# Fitting an antibody to a basic patch on a Planctomycetota protein

This site poses two chemical problems at once. Long, positively charged arginine and lysine side chains need partners, while a short loop of small residues beside them offers little to grip except backbone. The target is a Planctomycetota protein annotated as a cytosine-specific, site-specific DNA-methyltransferase and putative transcriptional regulator, possibly just one domain of it. The binder is an antibody Fv. All structures and binding effects here are computed predictions, not experimental findings.

Target: MTKLTEYVKTAEAAEILGVAQNTLRKWAARGDIPMHRNPANGYRLFRRSDLDAFLERTARPVNEKATIRRKAT

Starting design: VH: QVQLVQSGAEVKKPGASVKVSCKASGYNVTDYDMNWVRQAPGQGLEWMGEISFNSGNTYYDEKFQGRVTMTRDTSISTAYMELSRLRSDDTAVYYCARDRDDDDLTFAYWGQGTTVTVSS VL: DIQMTQSPSFLSASVGDRVTITCRASQSINDELAWYQQKPEKAPKRLIYKASNLDSGVPSRFSGSGSGTEFTLTISSLQPEDFATYYCQQSWSDFDTFGQGTKLEIK

The two are predicted to dock like this:
């Protein structure tokens, strides 16, 4: 069962990832990281597990900027 | 209602540093990043970087990496941009800028600009 | 970095003319493009966001179109207050970049 406590808003998600909020919004718009919306107020929500998965991918020894840029749709 | 008010004009010598401030009002500053854009005389606009008010996390254009430091003080809703080891080609108007809302990533709100003159 | 190239760099036109300014991106930026107007000694003013959305308070004679790599700003009937420099900006990549500008002057 998915609960709202599994989600964080853009500001906290960006802090977890170590990036600015605009950078996270750009990544979400490109589909690089899953994004959801709170049906009650429309705010962006990011699932903690998806943030953790993103961090695990960037922990591998690769060029971080090349990884970020490889998938645009 | 959103207002971005910048510090006054600065005159500096080569090798010095300058710190420009941008005071925000009319919104909750922790919900948005602050961007910095400069414009040399007769030239186009050049994005320098951004800072999150909430976390203090920054992202700088590679051209300025190592010379620019962006900071903020959430208690007074003020962002700062400091550029060090100034050269004559750093003479420009420096702007702070913010996006409009969650889905609009380009800059709807701009400060009035701060003229920085670097003269030998 | 994604390079943004505007054309023309300079344009001379008369009040009442239809004017088109083009912006080309070096790679696809989807619709993540804005247009700005800047008058001498003033901050830029955003006109268009997300390629085609008119900003609040901007006259309807301004319009934007395009996606991917090719974008246009159109002024359907030029007014005296429209003589300015125009910039495009992409916000698709981690680094925002601006076009070099198009200076629109009265003929």
């Amino acid at each position: 069962m998915t609960k709202l406590t599994e989600y964080v808003k853009t500001a906290e998600a960006a802090e977890i990832l170590g990036v600015a909020q605009n950078t996270l919004r750009k990544w979400a718009a490109r589909g690089d990281i899953p994004m959801h919306r709170n049906p009650a107020n429309g705010y962006r929500l990011f699932r903690r597990s998806d943030l953790d998965a993103f961090l695990e991918r960037t922990a591998r020894p690769v060029n971080e900027k090349a990884t970020i840029r490889r998938k645009a749709t | 209602q959103v207002q971005l008010v910048q510090s006054g004009a600065e005159v500096k010598k080569p090798g010095a540093s300058v710190k420009v401030s941008c005071k925000a009002s009319g919104y909750n500053v922790t919900d948005y990043d602050m961007n910095w854009v400069r414009q040399a005389p007769g030239q186009g606009l050049e994005w320098m970087g951004e800072i999150s008010f909430n976390s203090g996390n920054t992202y700088y254009d590679e051209k300025f990496q190592g010379r620019v430091t962006m900071t903020r003080d959430t208690s007074i809703s003020t962002a700062y941009m400091e550029l060090s080891r100034l050269r004559s080609d750093d003479t420009a108007v420096y702007y702070c800028a913010r996006d409009r809302d969650d889905d609009d990533l380009t800059f709807a709100y701009w400060g009035q600009g701060t003229t920085v003159t670097v003269s030998s | 970095d994604i390079q943004m190239t505007q054309s023309p760099s300079f344009l001379s036109a008369s009040v009442g003319d239809r004017v088109t300014i083009t912006c080309r991106a070096s790679q696809s930026i989807n619709d993540e493009l804005a247009w700005y107007q800047q008058k001498p000694e003033k901050a830029p003013k955003r006109l268009i966001y997300k390629a085609s959305n008119l900003d609040s308070g901007v006259p309807s004679r301004f319009s934007g179109s395009g996606s991917g790599t090719e974008f246009t700003l159109t002024i359907s009937s030029l007014q005296p207050e429209d003589f300015a420099t125009y910039y495009c900006q992409q916000s698709w990549s981690d680094f925002d970049t601006f076009g070099q500008g198009t200076k629109l002057e009265i003929k």

Numbering runs sequentially along each chain, without an antibody numbering scheme. Each trial modifies the template, meaning the best design so far.

## Trial 1: aspartate in place of heavy Ser52, isoleucine in place of heavy Asn57, leucine in place of light Asp94

Heavy Ser52 grazes target Ala20 and Gln21, and heavy Asn57 rests on target Gly18 and Val19. Light Asp94 hydrogen-bonds to target Trp27 and pairs with Arg30. Against the template, this variant wins on predicted affinity by a wide margin and replaces it.

Asp52 hydrogen-bonds to both backbone and side chain of target Gln21, Ile57 covers target Gly18 through Ala20, and Leu94 meets target Thr23. A better fit around the loop may explain the gain, though no swap is isolated.

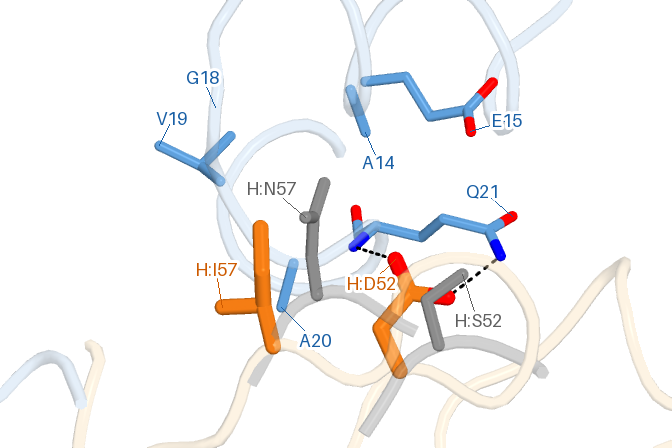
The heavy Asp52 and Ile57 swaps beside target Gly18 through Gln21, with old side chains gray, new ones orange and target residues blue. Dashes in these pictures mark polar contacts in a single prediction; the text counts only contacts that most of the models share.

## Trial 2: tryptophan in place of light Glu32

Glu32, in CDR-L1, only brushes target Ala29. The variant's predicted affinity comes out ahead, making it the template.

Trp32 lies against target Lys26, Ala29 and Arg30. Its broad ring probably covers their nonpolar portions better than glutamate can.

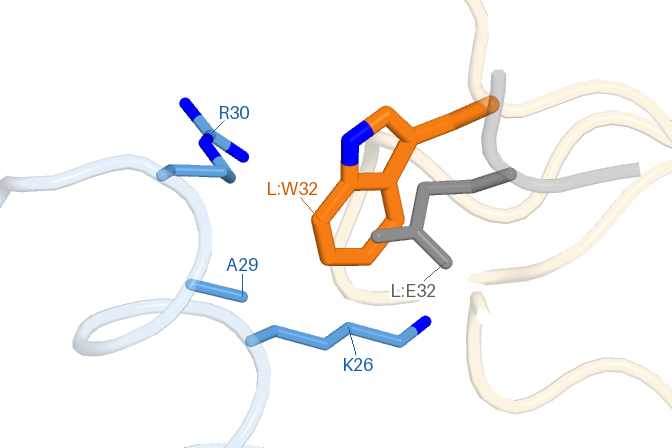
The light Trp32 swap beside target Lys26, Ala29 and Arg30.

## Trial 3: threonine in place of heavy Tyr59, valine in place of heavy Leu105, arginine in place of light Ser91

Tyr59 contacts target Ala20 and Lys71, Leu105 leans on target Asn22, Arg25 and Lys26, and Ser91's backbone bonds to that lysine. Adding these swaps should make binding much weaker.

No reliable pose emerges. Lost packing or added positive charge near the lysine could be responsible.

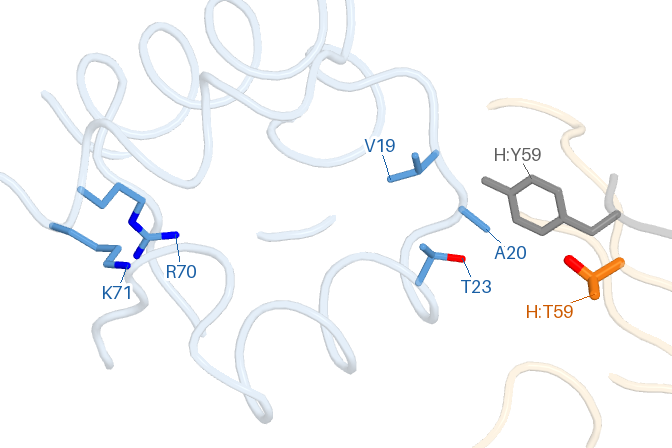
The heavy Thr59 swap with target Ala20, Thr23 and Lys71.

## Trial 4: tyrosine in place of heavy Asp52

Asp52, in CDR-H2, sits against target Ala20 and hydrogen-bonds to Gln21. With tyrosine, the binder should bind far less avidly than the template.

The complex cannot be placed confidently. Plausibly, the ring is too bulky here and cannot reproduce aspartate's hydrogen bonds.

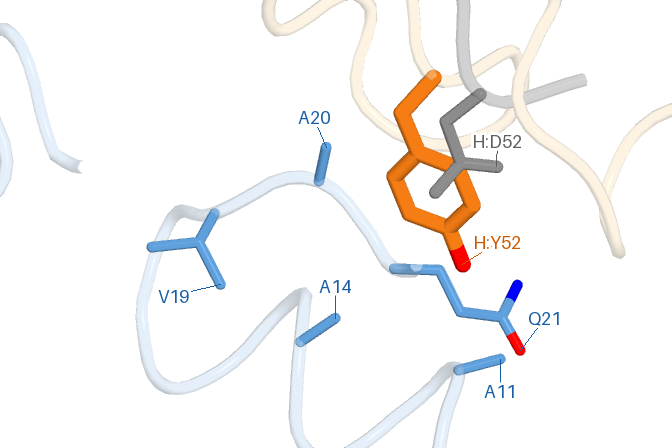
The heavy Tyr52 swap with target Ala20 and Gln21.

## Trial 5: asparagine in place of heavy Asp33, lysine in place of light Leu94, tryptophan in place of light Phe95

Asp33 bonds to the backbone of target Asn22, while Leu94 and Phe95 touch target Thr23 and Arg70, respectively. These swaps are expected to leave affinity roughly intact, and the template stays.

Asn33 keeps its packing without the hydrogen bond, Lys94 grazes target Lys26, and Trp95 finds no lasting partner. The lost contacts seem dispensable in this combination.

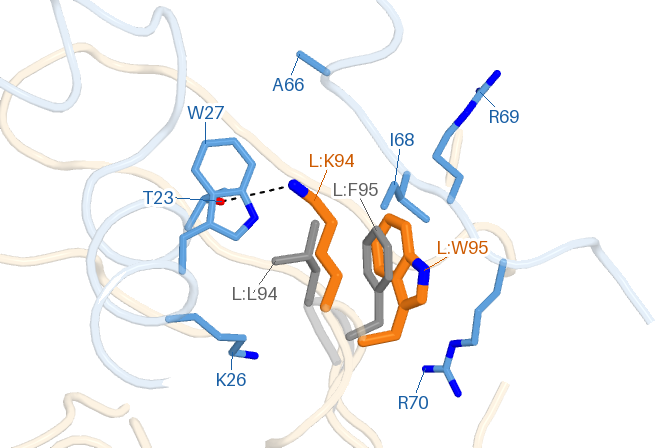
The light Lys94 and Trp95 swaps with target Thr23, Lys26 and Arg70.

## Trial 6: glycine in place of heavy Glu50, asparagine in place of heavy Ser55, threonine in place of heavy Asp99

Glu50 skims target Asn22, Asp99 hydrogen-bonds to it, and Ser55 has no consistent contact. Predicted affinity improves, and all three swaps carry forward.

The binder shifts. Asn55 bonds to the backbone of target Val19, Gly50 makes no lasting contact, and Thr99 just reaches target Asn22. Heavy Asp102 now engages target Thr10, Arg25 and Arg44. Either the new backbone bond or the repositioning could account for the gain.

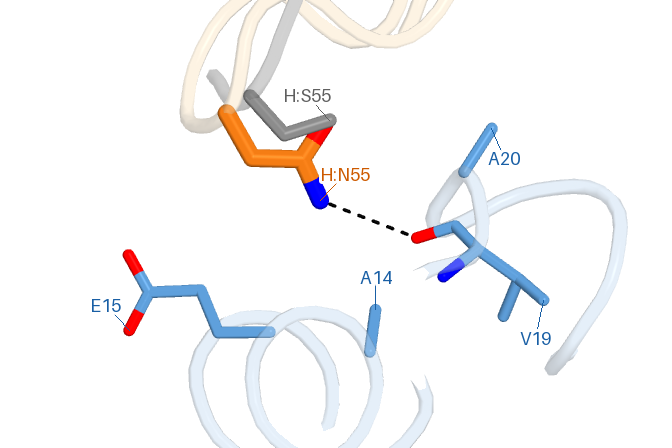
The heavy Asn55 swap beside target Glu15 and Val19.

## Trial 7: asparagine in place of heavy Asp33, serine in place of heavy Asn55, aspartate in place of heavy Leu105

Asp33 and Asn55 hold the target backbone at Asn22 and Val19, and Leu105 rests on target Arg25 and Lys26. Against the template, this variant loses heavily on predicted affinity.

There is no dependable pose. Asn33 and Ser55 have each appeared without such damage, so suspicion falls on putting a charge where leucine packs, although combined effects remain possible.

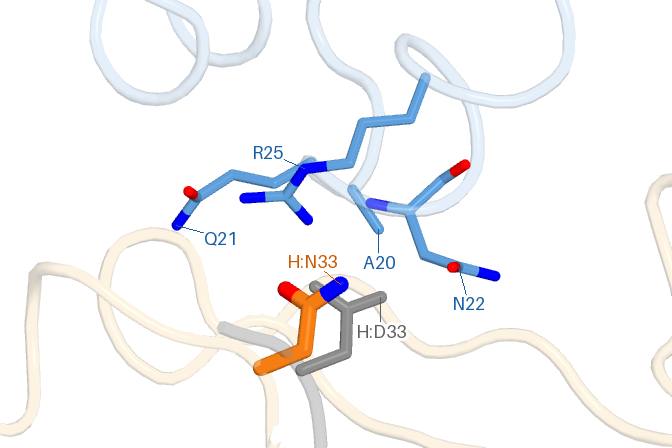
The heavy Asn33 swap with target Gln21 and Asn22.

## Trial 8: glutamine in place of heavy Asp33

Asp33, in CDR-H1, nestles against target Asn22 and bonds to its backbone. The variant's computed affinity comes out far behind the template's.

Gln33 bonds to the target backbone at both Gln21 and Asn22, but the pose moves. Heavy Asn54 loses its bond to target Glu15, and heavy Asp102 its bond to target Thr10. The longer side chain may gain local contacts at the expense of overall fit.

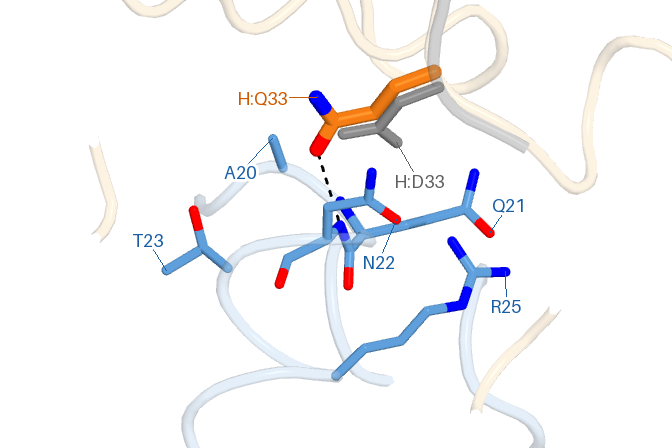
The heavy Gln33 swap beside target Ala20, Gln21 and Asn22.

## Trial 9: tryptophan in place of heavy Thr30, serine in place of heavy Tyr59, tyrosine in place of light Trp92

Thr30 and Trp92 bond through their backbones to target Gln21 and Arg30, respectively, and Tyr59 touches target Ala20. These swaps should make binding little different, so the template stands.

Both backbone bonds survive, Tyr92 lies on the arginine as tryptophan does, and Ser59 grazes target Thr23. Reliance on backbone probably explains some of this tolerance.

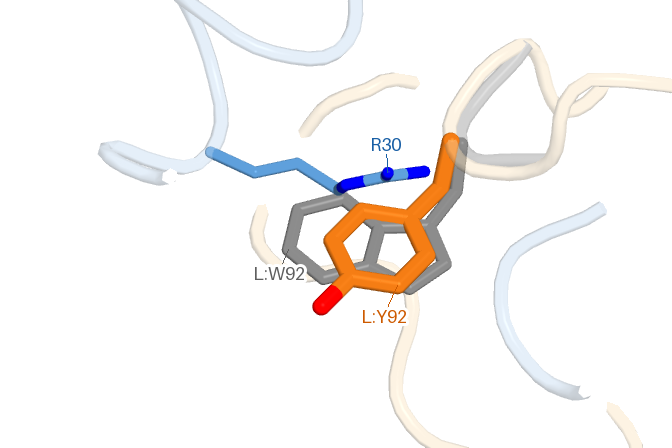
The light Tyr92 swap beside target Arg30.

## Trial 10: leucine in place of heavy Asn55, tryptophan in place of heavy Asp104, aspartate in place of light Trp92

Asn55 bonds to target Val19, Asp104 brushes target Arg25, and Trp92 covers target Arg30. This variant should bind much less avidly than the template.

In a shifted pose, Leu55 meets target Glu15 and Trp104 meets target Ala29. These contacts apparently cannot repay losses that include the bond to Val19 and the aromatic cover on Arg30.

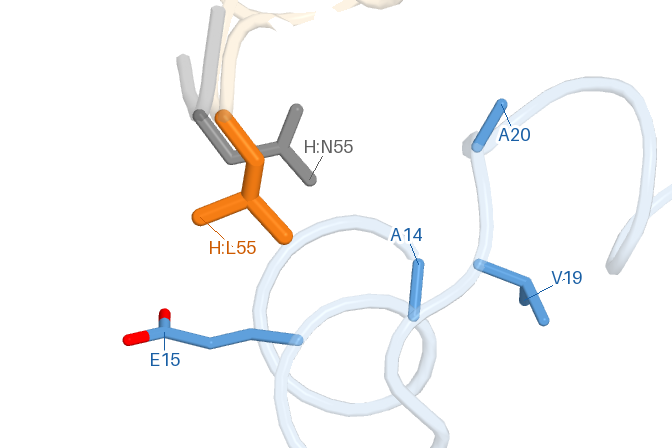
The heavy Leu55 swap beside target Glu15 and Val19.

## Trial 11: serine in place of heavy Thr99

Thr99, in CDR-H3, scarcely reaches target Asn22. Serine is expected to leave affinity essentially intact, and the template is kept.

Ser99 makes the same glancing contact, suggesting that threonine's methyl group contributes little.

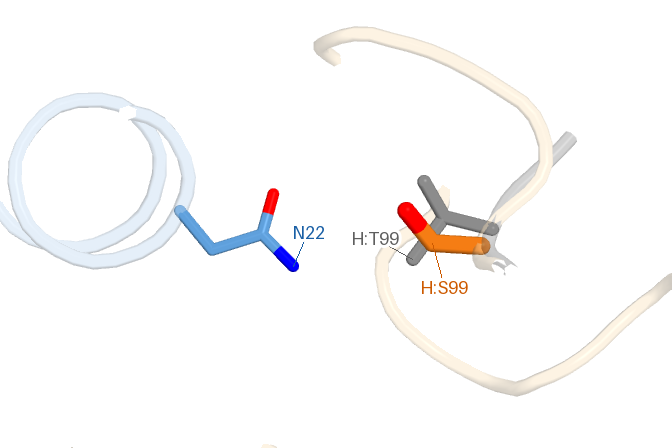
The heavy Ser99 swap beside target Asn22.

## Trial 12: tryptophan in place of heavy Asp31, glutamine in place of heavy Tyr32, lysine in place of light Ser93

The backbones of Asp31 and Ser93 bond to target Arg25 and Lys26, respectively, while Tyr32 skims target Gln21 and Arg25. Predicted affinity declines sharply.

Gln32 gains a bond to target Arg25 and Lys93 keeps its backbone bond, but Trp31 only grazes target Gln21. The binder moves, breaking the backbone bonds from heavy Thr30 and light Trp92, which may explain the drop.

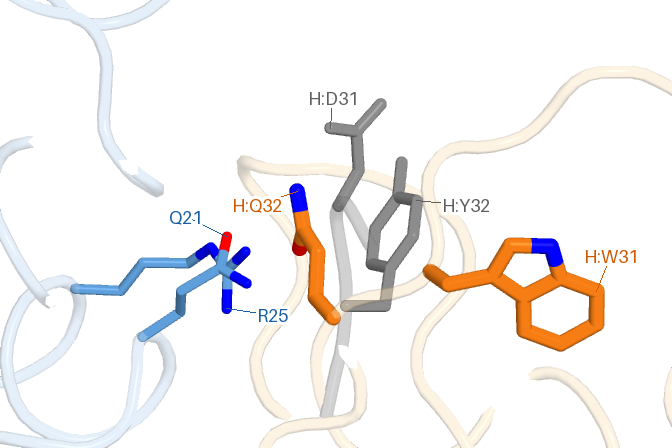
The heavy Trp31 and Gln32 swaps beside target Gln21 and Arg25.

## Trial 13: glutamine in place of light Ser91, tyrosine in place of light Ser93, histidine in place of light Leu94

Both CDR-L3 serines hold target Lys26 through their backbones, and Leu94 touches target Thr23. Against the template, the variant loses badly on modelled affinity.

Tyr93 and His94 make backbone bonds to the lysine, while Gln91 hardly touches it. Larger side chains may crowd this loop, but the contacts do not fully explain so large a loss.

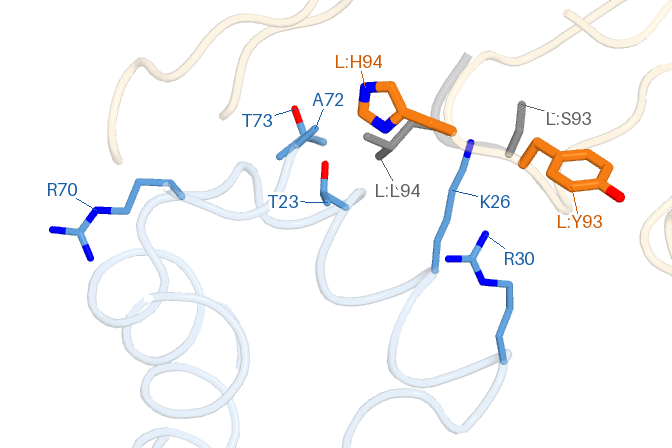
The light Tyr93 and His94 swaps with target Thr23, Lys26 and Arg30.

## Trial 14: methionine in place of heavy Asp52, histidine in place of heavy Asp102, tryptophan in place of light Leu94

Asp52 grips target Gln21, Asp102 forms a salt bridge with target Arg25, and Leu94 meets target Thr23. Predicted affinity comes out far behind the template's.

No trustworthy pose results. Removing two well-connected carboxylates is a likely cause, though the added tryptophan may contribute.

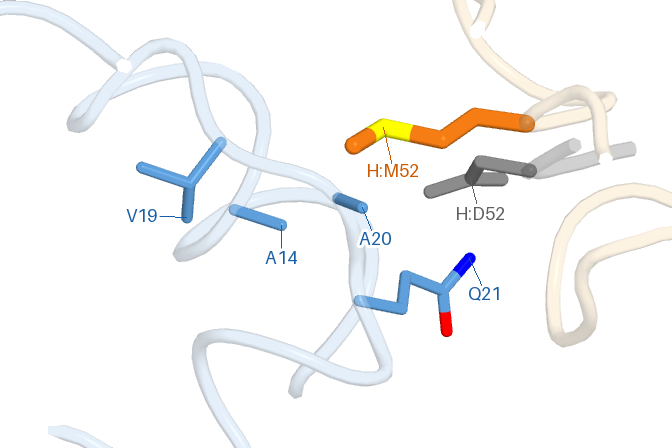
The heavy Met52 swap with target Ala20 and Gln21.

## Trial 15: serine in place of heavy Asp52 and heavy Asn55, aspartate in place of light Ser93

Asp52, Asn55 and Ser93 hydrogen-bond to target Gln21, Val19 and Lys26, respectively. Adding these swaps should make binding weaker.

Ser52 keeps the bond to Gln21's backbone but not its side chain, Ser55 lets go of Val19, and Asp93 retains its backbone bond. New contacts from heavy Asn54 seem insufficient to compensate.

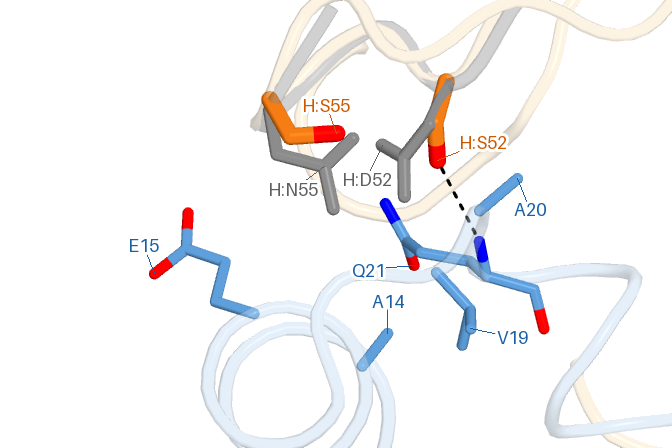
The heavy Ser52 and Ser55 swaps beside target Val19, Ala20 and Gln21.

## Trial 16: tyrosine in place of heavy Asn55, arginine in place of heavy Tyr59, asparagine in place of light Leu94

Asn55 bonds to target Val19, while Tyr59 and Leu94 rest on target Ala20 and Thr23. This variant should bind far less avidly than the template.

Tyr55 turns to target Glu15, Arg59 reaches target Ala72 and Thr73, and Asn94 makes only glancing contacts. Heavy Asp52 also loses its bond to target Gln21's backbone, so a looser hold on the main chain is a plausible cause.

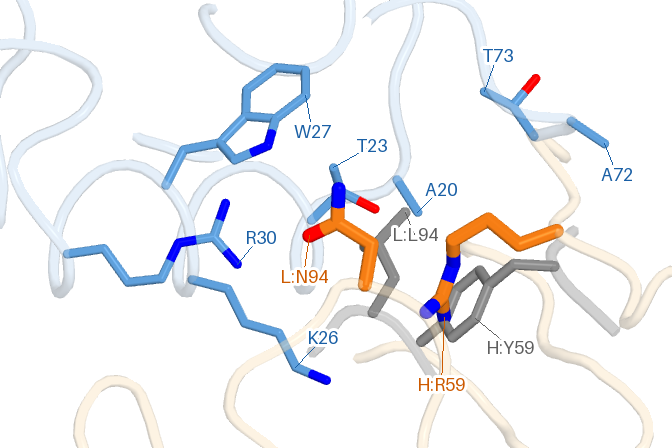
The heavy Arg59 and light Asn94 swaps with target Ala20, Thr23, Ala72 and Thr73.

## What this target wants from a binder

The best design comes from trial 6 and also carries the swaps of trials 1 and 2. It is predicted to bind far better than the starting design, with moderate confidence in its interface.

Final design: VH: QVQLVQSGAEVKKPGASVKVSCKASGYNVTDYDMNWVRQAPGQGLEWMGGIDFNNGITYYDEKFQGRVTMTRDTSISTAYMELSRLRSDDTAVYYCARTRDDDDLTFAYWGQGTTVTVSS VL: DIQMTQSPSFLSASVGDRVTITCRASQSINDWLAWYQQKPEKAPKRLIYKASNLDSGVPSRFSGSGSGTEFTLTISSLQPEDFATYYCQQSWSLFDTFGQGTKLEIK

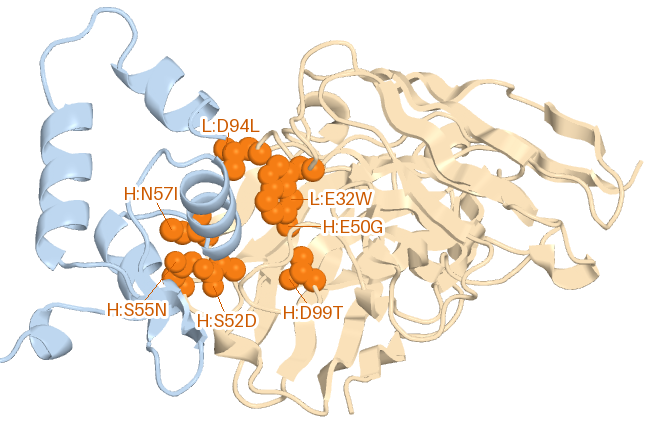
The final complex, with the target pale blue, the binder pale orange and side chains that differ from the start as orange spheres.

Along target Gly18 through Asn22, the predictions favor compact polar side chains that reach backbone, namely heavy Asp33, Asp52 and Asn55, with nonpolar heavy Ile57 alongside.

On the basic face, they favor a mix of charge and packing. Heavy Asp102 pairs with target Arg25, heavy Asp103 with target Arg37 and Arg44, and light Asp96 with target Lys26. Heavy Leu105, light Trp32 and an aromatic at light 92 supply nonpolar cover. Of the gains, only light Trp32 is shown by a lone swap.

The clearest things to avoid are tyrosine at heavy 52 and glutamine at heavy 33. Combined swaps argue more tentatively against bulk at heavy 55 or light 91 and 93, and against aspartate at heavy 105 or light 92, even with positive target residues nearby.